The target was a DUF2116 family Zn-ribbon domain-containing protein from Pedobacter.

Target sequence: MSQINPENQKKCTFCSKILHGRSDQRFCNDTCRNTYNRHKRTAEKIKEHVNTPEIFRIIKKNYEILKKGRERPLDDNETIFTNTIDIMAQGFNPKFFTSITKDKSGMQWYCVFEMGFSIGDEYIYIKDFPEQGEV

Starting nanobody, numbered sequentially along the chain: QVQLQESGGGLVQAGGSLRLSCTYSGQTGPVLIDGWFRQAPGKERETVATITVSSGSAQYADAVKGRFTISRDNAKDTVYLEMNSLKPEDTAVYYCASAFDNGRPFLRYNWGQGTQVTVSS

Here is the predicted structure of the unmutated complex.
């Protein structure tokens, strides 16, 4: 009486079906092998950080918060303000932005696309830098 | 309607001093931030100095640090700019600007009409 020991059965590396061939066989067929190798090569070329999709959502939320309170477009070189605690309570996250620039006075601005912010003692300052939104 | 009025501008020789003042009236809420700005012909308006009313904290443009001082008289709602060691490059129209608490989510400056400062060599 012969038995197949289930714990020793070899399985296809891709589809997990039981293999009935040589002891060094890893795949059912060329299709399983080629699909597995294609997926593996794609995954090894570029590794995206697991948080990347969430960081994009944070940047978009920051942009919407900076936009929503304006009531009208800013005039050229206009600066507006809000209380820092109030904007943080809306979910603004100043850790994430797209670029950094300085204005002519030497003040440093963090930009979410064209929308710049600068955090002071009590107030966040908001100003547009159109060139920072260009590709 | 808020009105801001600058005074103290004029013609001065390089190395001289001027003191600008700004008063405002017609505000419906407390002032939160005062600033002085300047604009030379053919250039964009730029920040010179700002002061946060509650803390008294001041910020200065790099070009004026150590030469200009912003201050307030809180009892009179008057903001000043002391300008020392003036250079021809300081020649501009100087504007007072103030942001008042008006209940809006984002606040904007209210602007004065400007005062000319001319520094001759």
């Amino acid at each position: 009486m012969s038995q197949i020991n289930p714990e020793n059965q070899k399985k296809c590396t891709f589809c997990s079906k039981i293999l009935h061939g040589r002891s060094d066989q890893r795949f059912c067929n060329d299709t399983c092998r080629n699909t597995y190798n294609r997926h593996k090569r794609t995954a090894e070329k570029i590794k995206e950080h697991v948080n990347t999709p969430e960081i994009f959502r944070i940047i978009k939320k920051n942009y919407e918060i900076l936009k929503k309170g304006r009531e009208r477009p800013l005039d050229d070189n206009e600066t507006i303000f809000t209380n820092t605690i109030d904007i943080m309570a809306q979910g603004f996250n100043p850790k994430f932005f797209t670029s950094i620039t300085k204005d002519k006075s030497g003040m440093q601005w963090y930009c979410v696309f064209e929308m710049g912010f600068s955090i002071g003692d009590e107030y966040i300052y908001i100003k547009d830098f159109p060139e920072q939104g260009e590709v | 309607q808020v009105q801001l009025q600058e005074s103290g501008g004029g013609l001065v020789q390089a190395g001289g001093s001027l003191r600008l003042s700004c008063t405002y009236s017609g505000q419906t809420g407390p002032v939160l931030i005062d600033g002085w700005f300047r604009q030379a012909p053919g250039k964009e308006r730029e920040t010179v100095a700002t002061i946060t009313v509650s803390s008294g904290s001041a910020q200065y443009a790099d070009a004026v640090k150590g030469r200009f001082t912003i201050s307030r008289d809180n009892a009179k709602d008057t903001v000043y700019l002391e300008m020392n060691s003036l250079k021809p490059e300081d020649t501009a129209v100087y504007y007072c600007a103030s942001a008042f608490d008006n209940g809006r989510p984002f606040l904007r400056y209210n602007w004065g009409q400007g005062t000319q400062v001319t520094v001759s060599s």

All structures and binding outcomes described here were computed predictions, not laboratory measurements.

The first variant, S54H+S55D in the binder's CDR2, was predicted to be highly unfavorable for binding. S54 had hydrogen-bonded to target E122, which histidine only grazed. Aspartate at position 55 put a negative charge beside target D121, a likely source of repulsion, although the two effects were not separated. The starting design remained the running best.

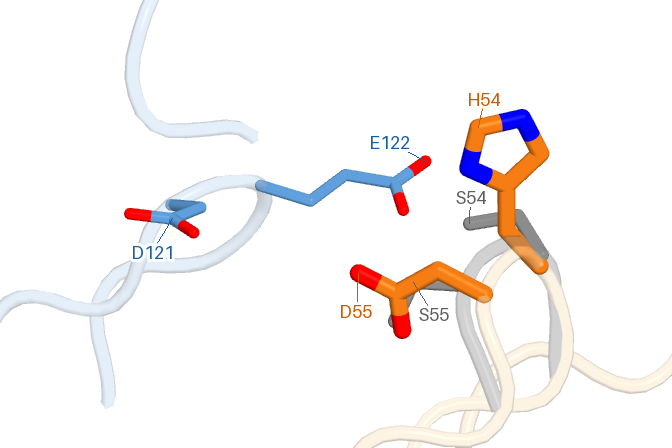
S54H+S55D near target D121 and E122, with old side chains gray, new ones orange and target residues blue. In every panel, a dashed line is a polar contact in that particular model; some don't hold up in repeat predictions, and the text doesn't count them.

T52A+Y109L, spanning CDR2 and CDR3, rendered the modelled binder far less sticky toward the target. Alanine still lay against target Y123 and leucine against target F81, but binder L32 lost its packing on target Y123, as did binder F106 on target R70. The smaller side chains may have supported the interface less well, and neither was kept.

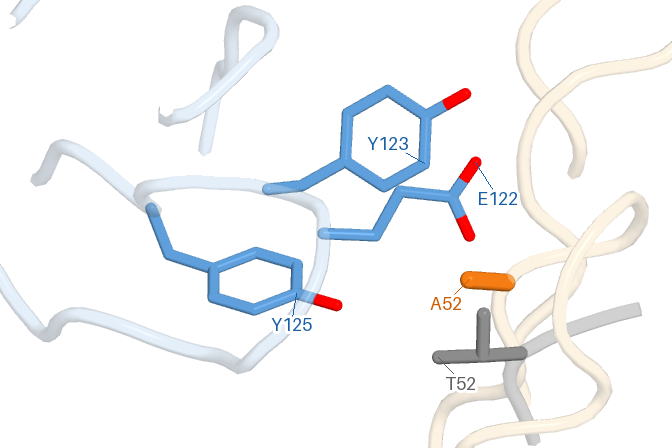
T52A beside target E122, Y123 and Y125.

Carrying S55P, the binder was expected to attach much less firmly. Serine had only brushed target D121 and E122, and proline made no lasting contact. However, binder S54 lost its hydrogen bond to target E122, and binder F106 lost contact with target L66 and R70. Proline's restricted backbone may have distorted the loop, and the replacement was dropped.

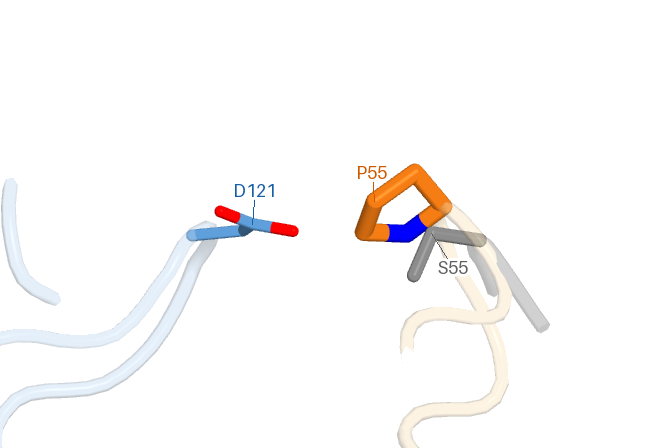
S55P near target D121.

S57I+F106L, in CDR2 and CDR3, was expected to weaken the complex. Isoleucine traded serine's hydrogen bond to target D121 for packing, while binder T52 gained a hydrogen bond there. F106 had nestled among target L66, G69, R70, I80, T82 and I126; the smaller leucine no longer reached L66 or I126, suggesting an underfilled pocket. Binder R108 also lost its hydrogen bonds to the target backbone. The running best was unchanged.

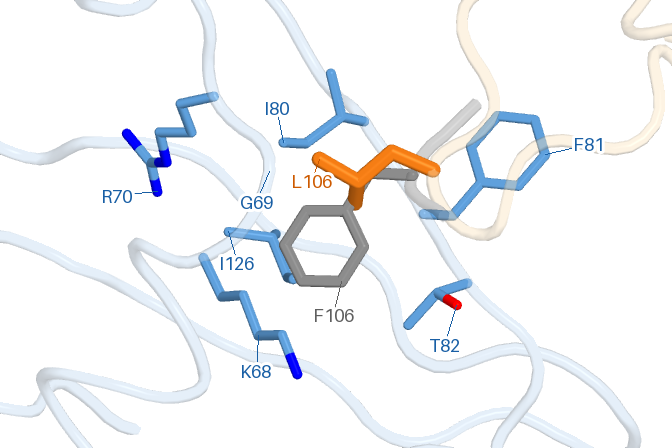
F106L among target G69, R70, I80, T82 and I126.

L32R+P105L, in CDR1 and CDR3, was predicted to be roughly neutral for binding. Arginine gave up most of L32's contact with target Y123. Leucine at position 105 preserved proline's backbone hydrogen bond to target T82 and added packing against target D86 and Q90. Gains and losses may have cancelled, and the pair was not adopted.

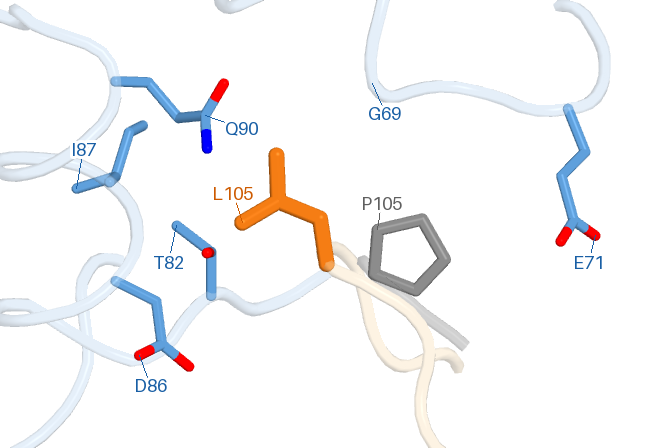
P105L near target T82, D86 and Q90.

S57N+F106Y left the modelled binder about as sticky as before. Asparagine, like serine, hydrogen-bonded to target D121. Tyrosine kept most of phenylalanine's contacts, losing target L66 but gaining a hydrogen bond to the backbone of target I65. The pocket appeared to accept either aromatic ring, and the starting design stayed in place.

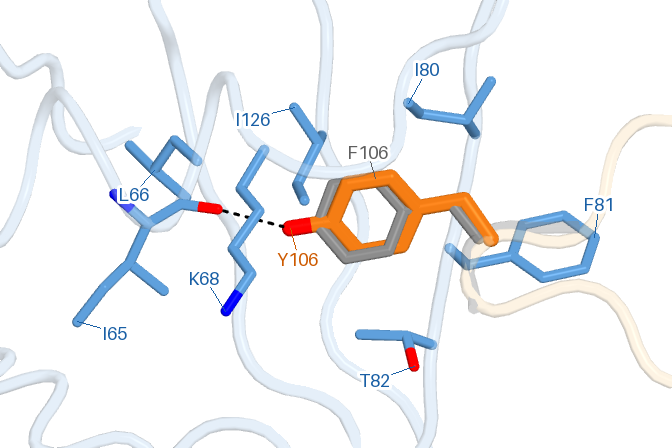
F106Y among target I65, L66, I80, T82 and I126.

With T52V+A99G, in CDR2 and CDR3, the binder was predicted to attach more firmly. Valine, shaped like threonine but with a methyl in place of the hydroxyl, retained target Y123 and also packed against target E122. Glycine lost most of alanine's contact with target F81, while binder P105 and F106 newly reached target E71 and I87, respectively. Better nonpolar packing or more room for CDR3 to settle could have been responsible. Both replacements entered the running best.

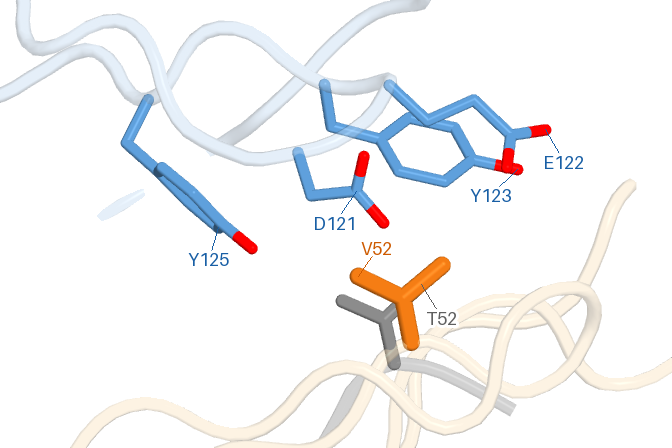
T52V beside target D121, E122, Y123 and Y125.

S54H, tried alone on this new background, was expected to weaken the complex. Histidine kept serine's hydrogen bond to target E122 and added packing against it, so the contacts did not explain the decline. Serine was retained.

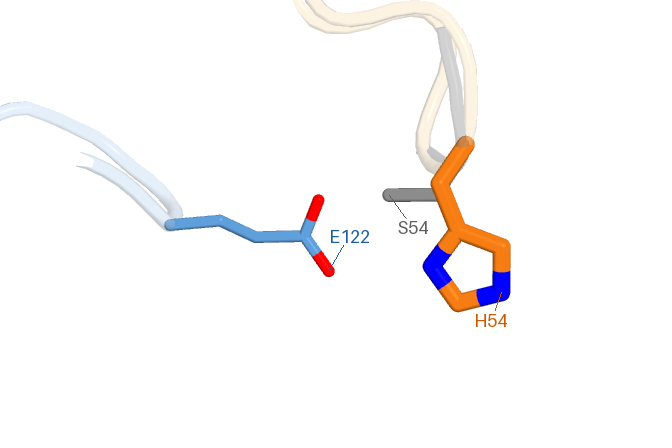
S54H next to target E122.

L107A in CDR3 was computed to be about neutral for binding. Alanine, like leucine, touched target F81 and formed a backbone-to-backbone hydrogen bond with it. Because that bond needs no particular side chain, the extra bulk of leucine may have mattered little. The running best kept L107.

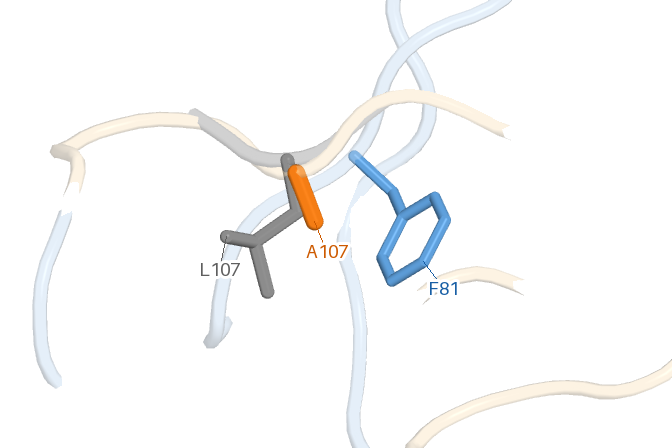
L107A alongside target F81.

R104S in CDR3 made the binder less sticky toward the target in the prediction. A salt bridge with target E71 became an ordinary hydrogen bond, and binder P105 and F106 lost some of their packing. The charge pair probably helped hold this stretch of loop in position, and arginine stayed.

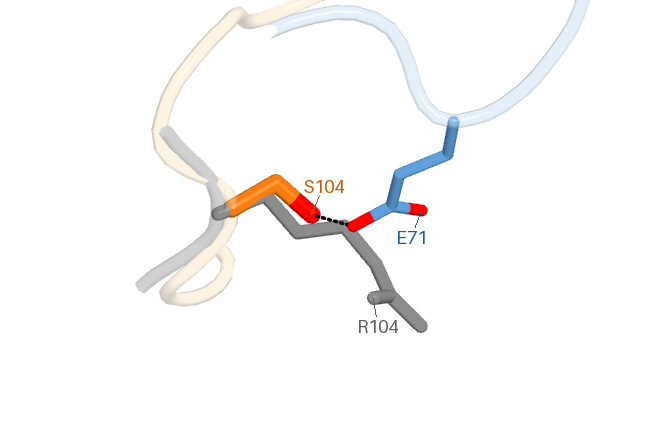
R104S facing target E71.

Carrying Y109F in CDR3, the binder was expected to attach more firmly. Tyrosine had rested against target F81; phenylalanine did so too and also reached target T79, although binder V52 lost its contact with target E122. Removing the hydroxyl may have let the ring sit more comfortably on a largely nonpolar patch. Y109F joined T52V+A99G in the running best.

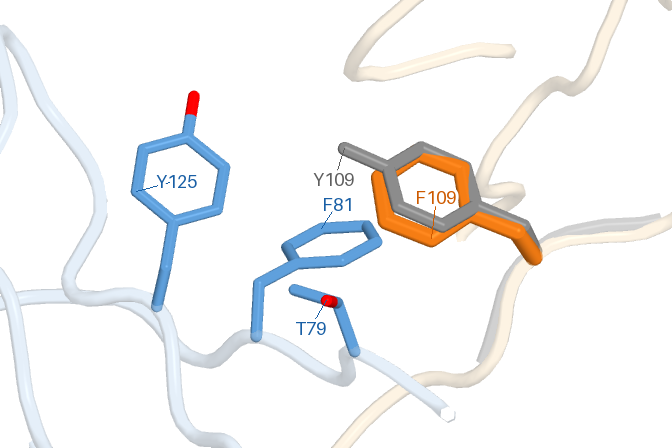
Y109F beside target T79, F81 and Y125.

F106R+R108M was expected to weaken the complex severely. F106 had filled its largely hydrophobic pocket, while binder R108 had packed against target R72 and I80 and formed a salt bridge with target E78. The variant could not be placed reliably, so its new contacts were unknown. Putting a charge in the pocket and removing the partner of E78 were both plausible causes. The pair was discarded.

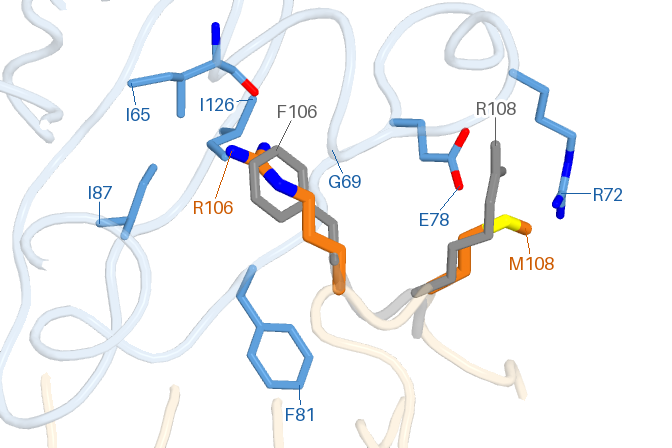
F106R+R108M laid onto the earlier design's pose, near target G69, R72, E78, I87 and I126.

F109I was predicted to be strongly unfavorable for binding. Isoleucine still touched target T79 and F81, but binder R45 lost its backbone hydrogen bond to target N77, and binder S55 and S57 lost contacts with target D121. A branched side chain may have seated the binder differently from a flat ring, consistent with the earlier variant containing Y109L. Phenylalanine remained.

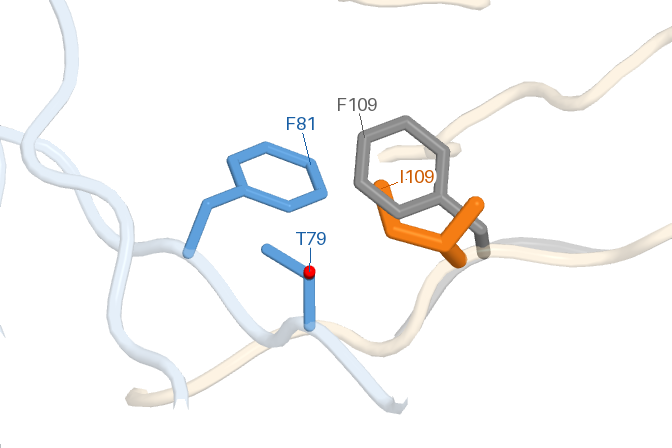
F109I against target T79 and F81.

S57R+F106S rendered the modelled binder far less sticky. Arginine added a salt bridge to the packing that S57 now made with target D121, although binder S55 lost its hydrogen bond there. Serine at position 106 hydrogen-bonded to the backbone of target G69 but surrendered all of the ring's packing. The emptied pocket probably outweighed the new polar contacts, and neither replacement was kept.

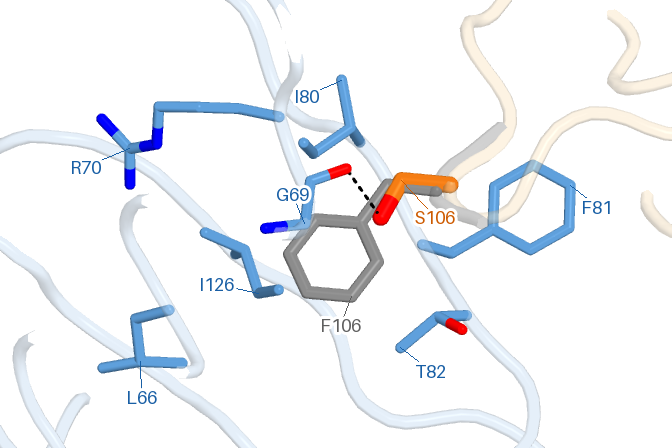
F106S among target L66, G69, R70, I80, T82 and I126.

With V52I+G99V, the binder was predicted to attach much less firmly. Isoleucine added target E122 to valine's contact with target Y123, and V99 packed against target F81, which glycine had scarcely reached. Yet binder L32 and I33 lost contact with target F81 and Y125, respectively, and binder S55 lost its hydrogen bond to target D121. Extra bulk at either position may have displaced its neighbors, and the pair was rejected.

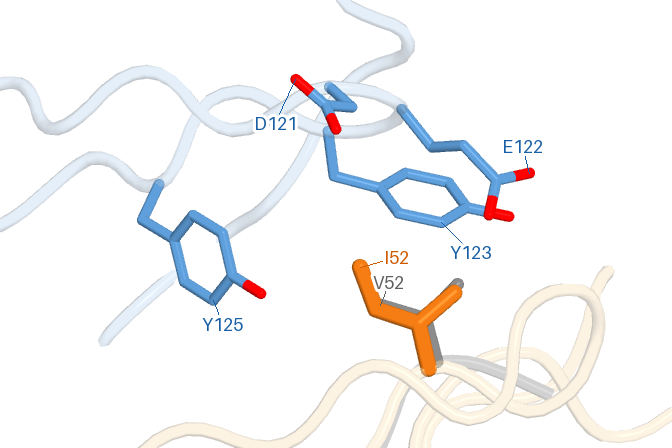
V52I beside target D121, E122, Y123 and Y125.

The overall best design carried T52V+A99G+Y109F. It was predicted to bind far better than the starting nanobody, with a confidently modelled interface.

Final sequence: QVQLQESGGGLVQAGGSLRLSCTYSGQTGPVLIDGWFRQAPGKERETVATIVVSSGSAQYADAVKGRFTISRDNAKDTVYLEMNSLKPEDTAVYYCASGFDNGRPFLRFNWGQGTQVTVSS

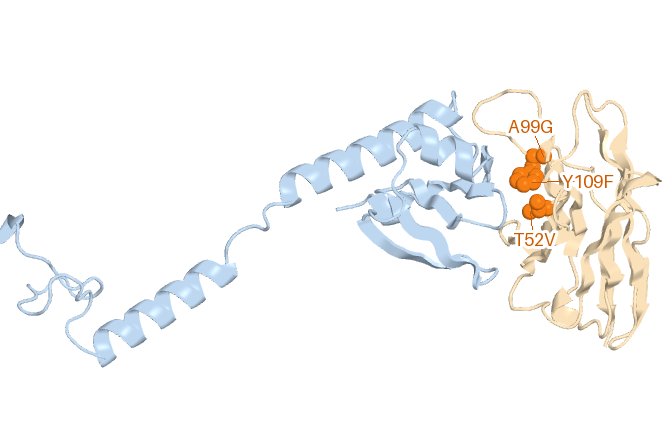
The final complex, with the target pale blue, the binder pale orange and the side chains changed by T52V+A99G+Y109F as orange spheres.

The predictions favored a binder that covered this target's hydrophobic surfaces with aromatic rings from CDR3. Binder position 106 suited phenylalanine or tyrosine in the pocket around target I80, T82 and I126, and position 109 did best with phenylalanine against target T79 and F81. Binder L32, I33 and V52 supplied nonpolar packing across target F81, Y123 and Y125, with valine at 52 and glycine at 99 favored as a pair. Binder positions 105 and 107 made backbone hydrogen bonds and appeared more tolerant of side-chain changes.

Around this core, the predictions favored keeping binder R104 and R108 opposite target E71 and E78, and small, polar serines at binder positions 54 and 55 beside target E122 and D121. They argued directly against histidine at 54, proline at 55, serine at 104 and isoleucine at 109. On the less certain evidence of paired replacements, they also discouraged a negative charge at 55, a nonaromatic residue at 106 and added bulk at 52 and 99.